Substitutions in a nanobody against a Bacillales XRE-family helix-turn-helix domain

The binder covers a largely helical surface of this DNA-binding transcriptional regulator, where leucines and isoleucines lie among charged side chains. Structures and changes in binding alike come from computer prediction, not from the bench.

Target sequence: MKDNEKLTFGKLIGRLRRSKQLSQEELAYRSNIHTKTLSDIERDVYYPGVEIFVRIAKKLDISPIELFLLIKEKGILADMEKGTNDDHD

Starting nanobody: QVQLVESGGGLVQAGGSLRLSCAASGFAVSKHNMYWYRQAPGKEREWVAAIISRGNYTEYADSVKGRFTISRDNAKNTVYLQMNSLKPEDTAVYYCYVFLNTLYWGQGTQVTVSA

Predicted starting complex, target first:
């Protein structure tokens, strides 16, 4: 059976976290971020900054390069290129 | 059922070569990035190499760049790691892995490099 749901950055992080059998609370604690911050990231509310990205990767026992290659492989990079804020009239 | 089986490890003197194999079943290696990891006793796991699902693009950890080559044979559904100029610090259990719906990896193959 094929999974036809599009994988987002947040869902990728959640799947990696669950594969390591970590709760959101535990991963957030290990990454030195608030649990709400991780929850928001996993729900695709916003992307982490570079420092938080690196912390999360490290605590998932995945190099940041490796995580970025997964992002590229799963088509998530195009989603990250969006997000122009239209403040100007 | 997804399965990965690593083989080809062994004991080799420094400067020598080994080729590791990762036989996959339950998915096509041609359609996914494939990766090698290693872990020495008491150490963190270390990513080693990746081969990207589209094209022949490869990436390597700095510690192995120029010495190791990742490749795949789609007809055999197998990924390889050619390891040349081996050093004692390359001693580890080597795992291949893939991310499908979650991470999958095999049982690993031991590489021991003697001085």
């Amino acid at each position: 059976m094929k999974d036809n749901e599009k994988l987002t950055f947040g869902k990728l992080i959640g799947r990696l976290r669950r594969s390591k059998q970590l709760s959101q609370e535990e991963l957030a604690y290990r990454s030195n971020i608030h649990t709400k911050t991780l929850s928001d990231i996993e729900r695709d509310v916003y992307y982490p900054g570079v420092e938080i990205f690196v912390r999360i990767a490290k605590k998932l026992d995945i190099s940041p390069i490796e995580l970025f290659l997964l992002i590229k492989e799963k088509g998530i990079l195009a989603d990250m290129e969006k997000g122009t804020n239209d403040d100007h009239d | 059922q997804v399965q990965l089986v690593e083989s080809g490890g062994g004991l080799v003197q420094a400067g020598g070569s080994l080729r590791l194999s990762c036989a996959a079943s339950g998915f096509a290696v041609s359609k996914h990035n494939m990766y090698w990891y290693r872990q020495a006793p008491g150490k963190e796991r270390e990513w080693v190499a990746a081969i990207i699902s589209r094209g022949n693009y490869t990436e390597y950890a700095d510690s192995v760049k120029g010495r190791f080559t990742i490749s795949r044979d789609n007809a055999k559904n197998t990924v390889y790691l050619q390891m040349n100029s081996l050093k004692p610090e390359d001693t580890a259990v080597y795992y291949c892995y893939v991310f499908l719906n979650t991470l999958y990896w095999g049982q690993g193959t031991q590489v021991t490099v003697s001085a």

Numbering runs sequentially along each chain, without an antibody scheme. Each mutant is built from and compared with the reference, the best design so far.

1. F99L changes CDR3's Phe99, which packs against target Leu7, Leu12, Arg15, Leu16, Leu70 and Lys74 and hydrogen-bonds to Lys74 through its backbone. Per the model, F99L probably lowers affinity. No reliable pose emerges. Leucine is hydrophobic too, but may be too small to span this patch.

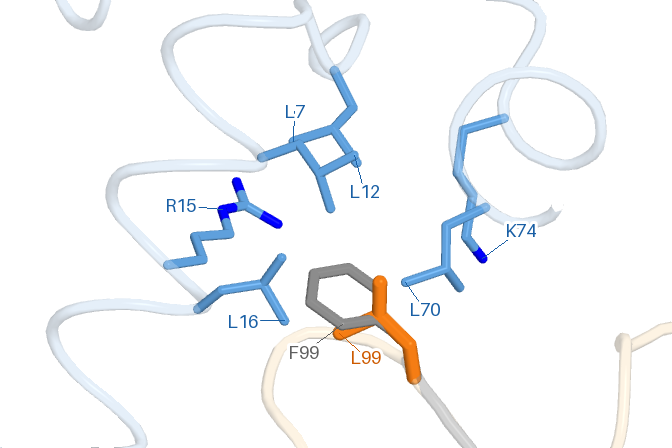
F99L overlaid on the reference pose near target Leu12, Leu16 and Leu70, with the old side chain gray, the new one orange and target residues blue. Each close-up shows one of several predicted models, with close polar atoms joined by dashes; the description keeps to bonds found in a majority of the models.

2. I52K and T102S replace CDR2's Ile52, which rests on target Leu69, and CDR3's Thr102, which grazes target Arg15 and Ser19. With both, the complex is expected to be less stable. Its arrangement is uncertain. A charge against Leu69 is a plausible cost, though the substitutions are not separated.

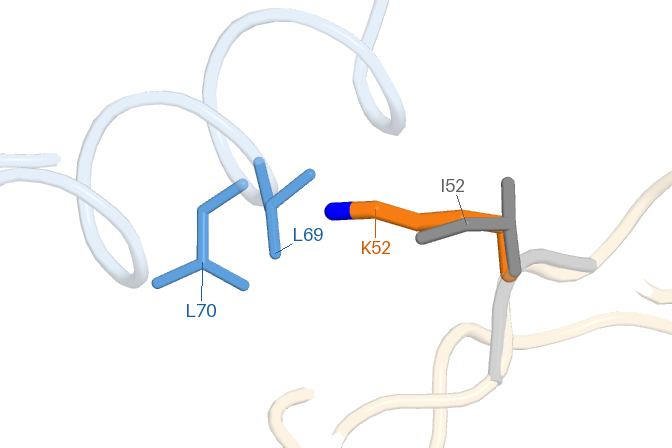
I52K overlaid on the reference pose, with target Leu69 and Leu70.

3. Y35D and F99T replace CDR1's Tyr35, lying against target Leu69 and Leu70, and Phe99 on its leucine patch. Predicted affinity goes down. The binder cannot be placed with confidence, perhaps because small polar groups cover leucines poorly.

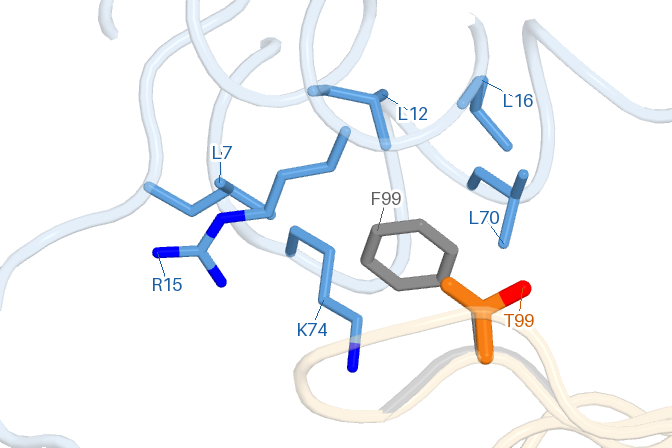
F99T overlaid on the reference pose, with target Leu12, Leu16 and Leu70.

4. Y35S and S53L alter Tyr35, on target Leu69 and Leu70, and CDR2's Ser53, just within reach of target Glu73. On this prediction, the pair would weaken binding. No dependable pose results, and either the missing ring or the added leucine could be responsible.

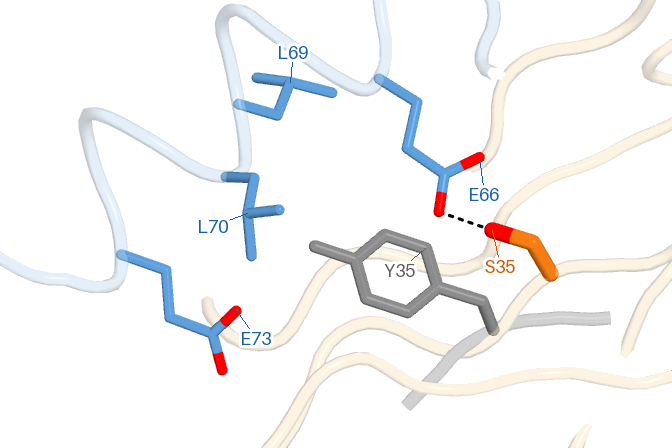
Y35S with target Glu66, Leu69, Leu70 and Glu73.

5. H32Y and Y97N change CDR1's His32, which brushes target Glu73 and Lys74, and CDR3's Tyr97, which packs against and hydrogen-bonds to target Glu66. The model suggests that the pair boosts affinity, and this mutant becomes the reference. Tyr32 stays peripheral, while Asn97 keeps only the hydrogen bond. Framework Tyr37 now meets target Ile62 and hydrogen-bonds to Glu66 and the Ser63 backbone. Binder Tyr35, Arg45 and Trp47 lose packing on target Leu70, Asp61 and Glu66, respectively. A smaller residue 97 may let the framework settle differently, but neither substitution is tested alone.

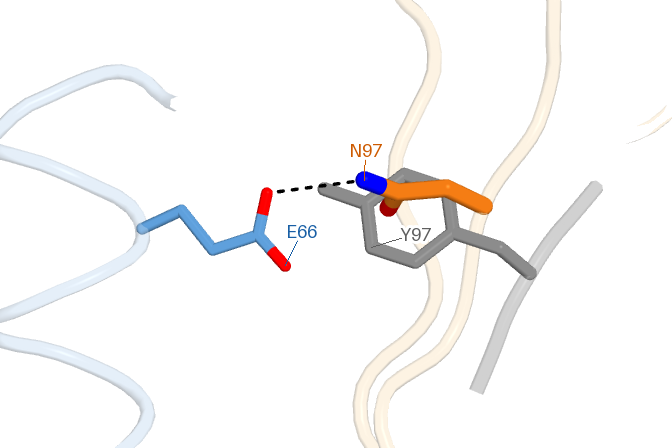
Y97N with target Glu66.

6. L100K replaces CDR3's Leu100, in marginal contact with target Lys74. Assuming the binder acquires L100K, the modelled complex will be much less stable. No credible pose remains. So light a contact explains little, though repulsion from Lys74 or a disturbed loop is possible.

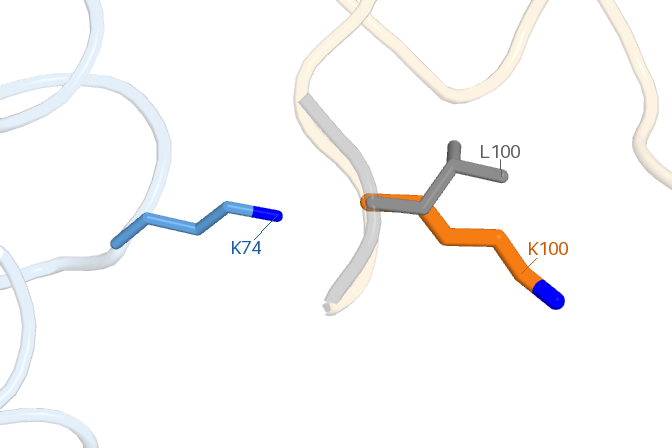
L100K with target Lys74.

7. Y32L and F99N change Tyr32, at the fringe of target Glu73 and Lys74, and Phe99, still on the leucine patch. Computed affinity falls sharply. The binding geometry is unresolved. An amide probably suits the leucines poorly, although Y32L may contribute.

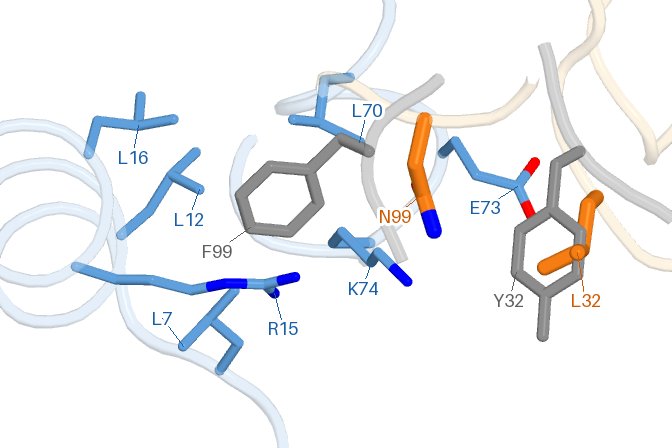
F99N and Y32L with target Leu12, Leu16, Leu70, Glu73 and Lys74.

8. L100Q and L103F alter two CDR3 leucines: Leu100 skims target Lys74, and Leu103 sits against target Leu16. On this prediction, binding would be far weaker. Without a trustworthy pose, added polarity at 100 cannot be distinguished from added bulk at 103 as the cause.

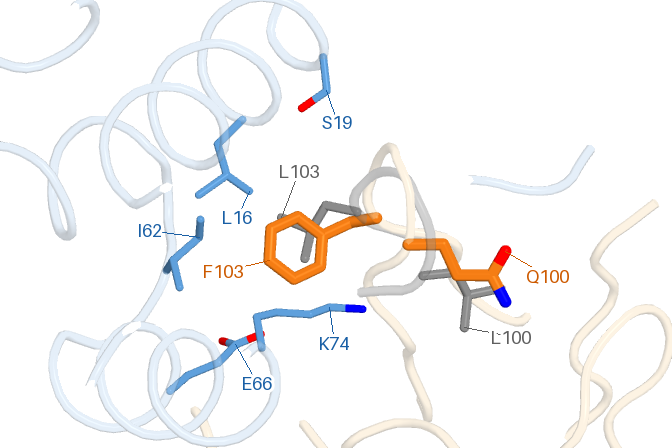
L103F and L100Q with target Leu16, Ser19, Ile62 and Lys74.

9. N97H replaces Asn97, which hydrogen-bonds to target Glu66. Per the model, N97H probably raises affinity, and it joins H32Y in the reference. His97 both bonds to and packs against Glu66, and binder Leu103 reaches target Ile62. Binder Tyr37 and Phe99 give up packing on target Glu66 and Arg15, respectively. The imidazole seems to offer a hydrogen-bond donor with more surface than asparagine and less bulk than tyrosine.

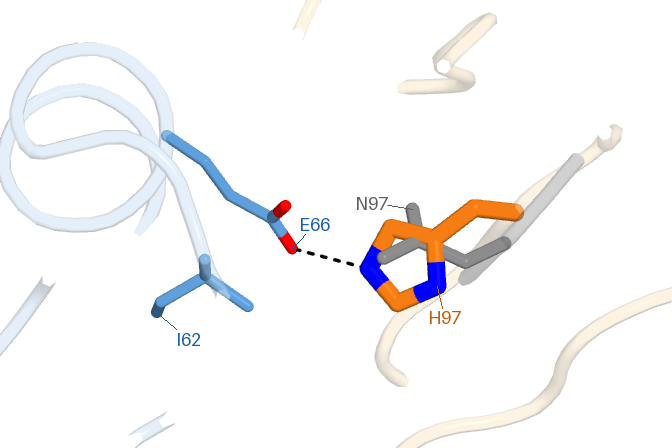
N97H with target Ile62 and Glu66.

10. Y35F and L103Y change Tyr35, now resting on target Glu66, and Leu103, against target Leu16, Lys20 and Ile62. With both, the complex is expected to be far less stable. Yet Phe35 adds target Leu69, while Tyr103 adds Ser19 and a hydrogen bond to the Leu60 backbone. Binder Asn33 trades its backbone hydrogen bond to target Glu73 for a side-chain one. These contacts do not explain the drop.

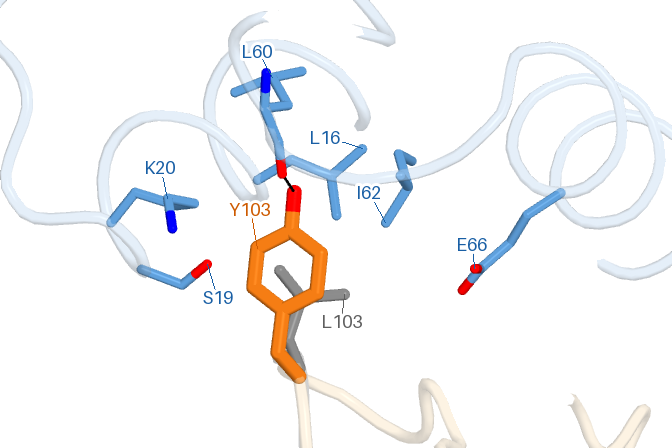
L103Y with target Leu16, Ser19, Lys20, Leu60 and Ile62.

11. Y35W and I52V replace Tyr35, on target Glu66, and Ile52, on target Leu69. Predicted affinity is down steeply. Trp35 spreads over target Ile65, Glu66 and Leu69, while Val52 hardly reaches Leu69. Binder Glu44 gains a salt bridge to target Lys58, but binder Asn33 loses its packing on Glu73 and its hydrogen bonds to Glu73 and the Leu69 backbone. The changed shapes together may pull CDR1 off this helix.

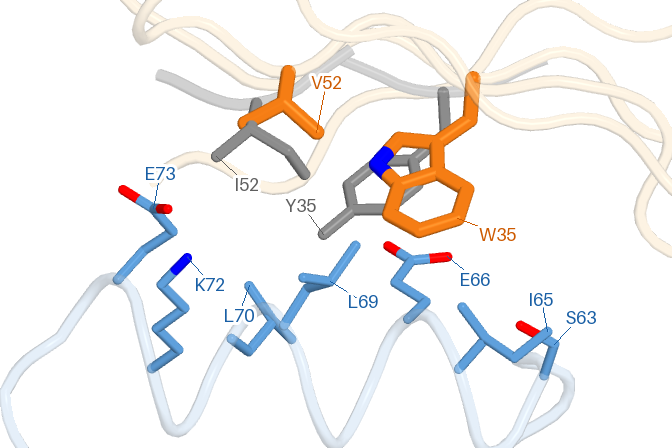
Y35W and I52V with target Ile65, Glu66, Leu69 and Glu73.

12. Y35R puts a positive charge in place of the ring that leans on target Glu66. On this prediction, Y35R would make binding much weaker. The model finds no convincing pose. Although arginine could pair with glutamate, the site is bordered by leucines and may fit tyrosine's shape better.

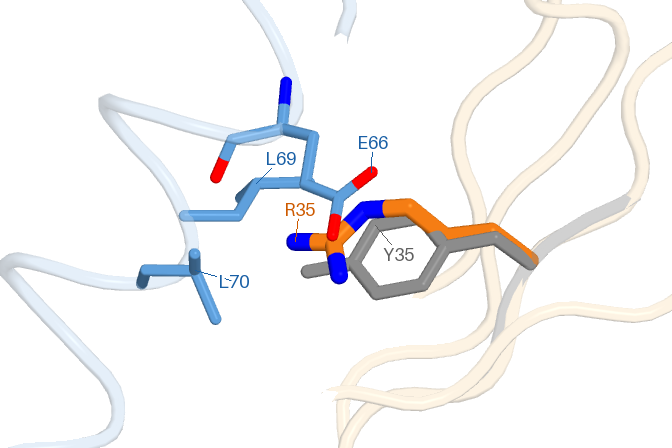
Y35R overlaid on the reference pose, with target Glu66, Leu69 and Leu70.

13. F99Y and L100F change Phe99, against target Leu12, Leu16, Leu70 and Lys74, and Leu100, whose backbone now hydrogen-bonds to Lys74. Per the model, the pair probably lowers affinity greatly. The pose is indeterminate. A hydroxyl among leucines or a crowded CDR3 could be the reason.

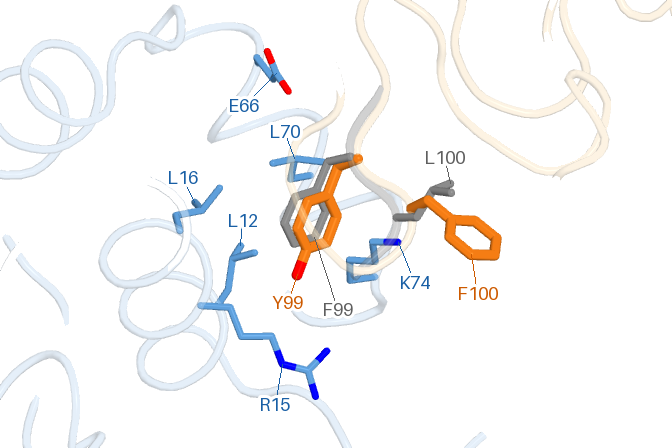
F99Y and L100F overlaid on the reference pose, with target Leu12, Leu16, Leu70 and Lys74.

14. Y35R and F99W replace Tyr35, on target Glu66, and Phe99, on the leucine patch. Assuming the binder acquires both, the modelled complex will be much less stable. No reliable placement emerges. Y35R alone gives a similar result, so little can be learned about tryptophan at 99.

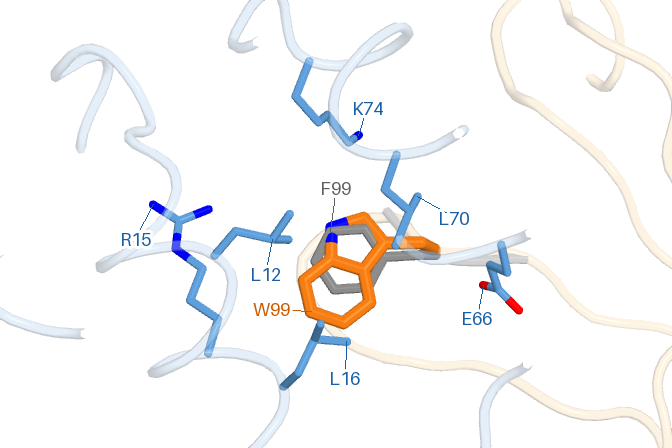
F99W overlaid on the reference pose, with target Leu12, Leu16 and Leu70.

15. N101D and T102W alter CDR3's Asn101 and Thr102, which only graze target Arg15 and Ser19, respectively. Computed affinity goes up, and both substitutions enter the reference. Asp101 remains at the edge of Arg15, while Trp102 packs on target Arg18 and Ser19 and hydrogen-bonds to Ser19. Binder Leu103 gains a backbone hydrogen bond to Ser19 and leaves target Ile62. The indole plausibly covers more of the helix and the acid may complement nearby arginines, but their shares are unknown.

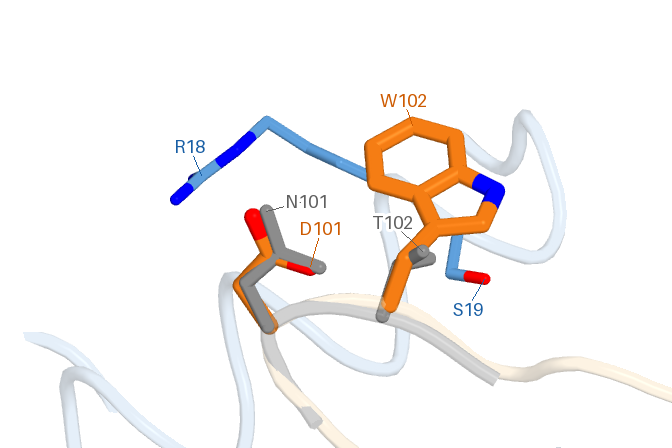
T102W and N101D with target Arg18 and Ser19.

16. S53N lengthens Ser53, on the margin of target Glu73. On this prediction, binding would be about the same, so the reference keeps serine. Asn53 makes equally little contact, which probably accounts for the result.

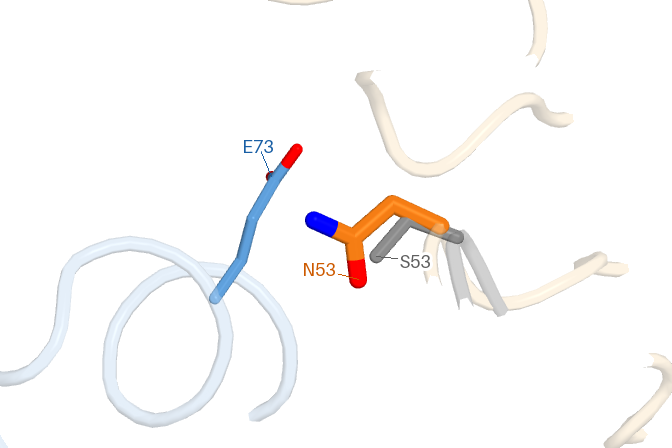
S53N with target Glu73.

17. F99R replaces the ring against target Leu12, Leu16, Leu70 and Lys74. Per the model, F99R probably causes a large loss of affinity. The binder has no well-defined pose. A positive charge is likely costly among leucines flanked by target Arg15 and Lys74.

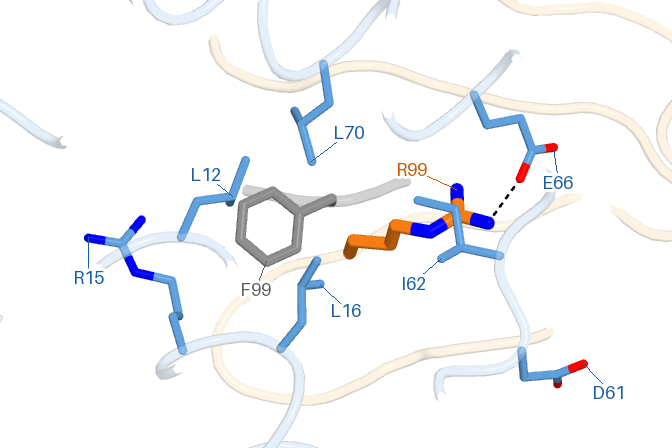
F99R overlaid on the reference pose, with target Leu12, Arg15, Leu16 and Leu70.

18. N33V and F99Y change Phe99, on its leucine patch, and CDR1's Asn33, which packs on target Glu73 and hydrogen-bonds to it and to the Leu69 backbone. With both, the complex is expected to be far less stable. Tyr99 keeps the contacts of phenylalanine, whereas Val33 retains only packing on Glu73. The lost hydrogen bonds are a likely cost, though the added hydroxyl may also matter.

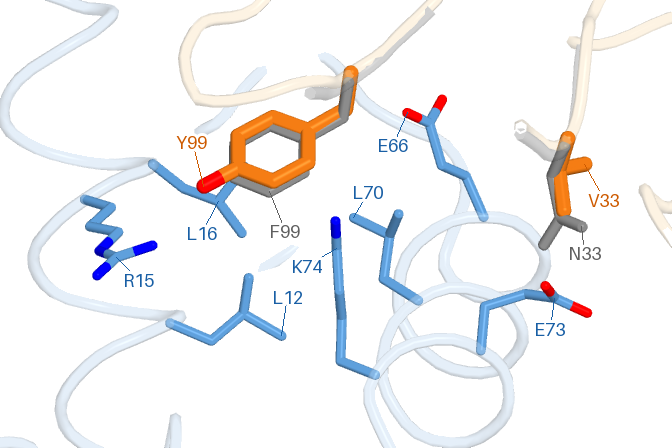
F99Y and N33V with target Leu12, Leu16, Leu70, Glu73 and Lys74.

The best design overall is mutant 15, carrying H32Y, Y97H, N101D and T102W relative to the start. It is predicted to bind far better than the starting nanobody, with moderate confidence in the interface.

Final sequence: QVQLVESGGGLVQAGGSLRLSCAASGFAVSKYNMYWYRQAPGKEREWVAAIISRGNYTEYADSVKGRFTISRDNAKNTVYLQMNSLKPEDTAVYYCHVFLDWLYWGQGTQVTVSA

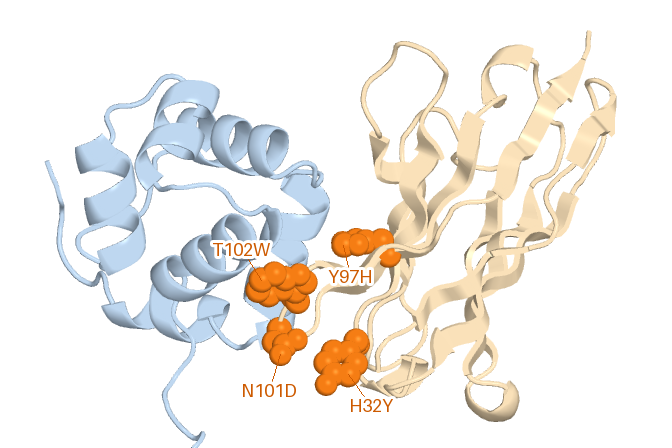
The final complex, with the target pale blue, the binder pale orange and side chains that differ from the start as orange spheres.

For this target, the predictions favor phenylalanine at binder position 99, against target Leu12, Leu16, Leu70 and Lys74, with leucines at 100 and 103. Around target Glu66, they favor hydrogen bonds from binder His97 and Tyr37 and packing from Tyr35. Binder Asn33 supplies polar contacts to target Glu73 and the Leu69 backbone, while Ile52 covers Leu69 and Trp47 covers Ser63 and Ile65. Binder Trp102, accompanied by Asp101, extends the interface to target Arg18 and Ser19, and position 53 accepts serine or asparagine.

The predictions argue most directly against leucine or arginine at binder position 99, arginine at 35 and lysine at 100. Aromatics at 103, valine at 33 and replacements for Ile52 also look unfavorable, but that evidence comes only from paired substitutions.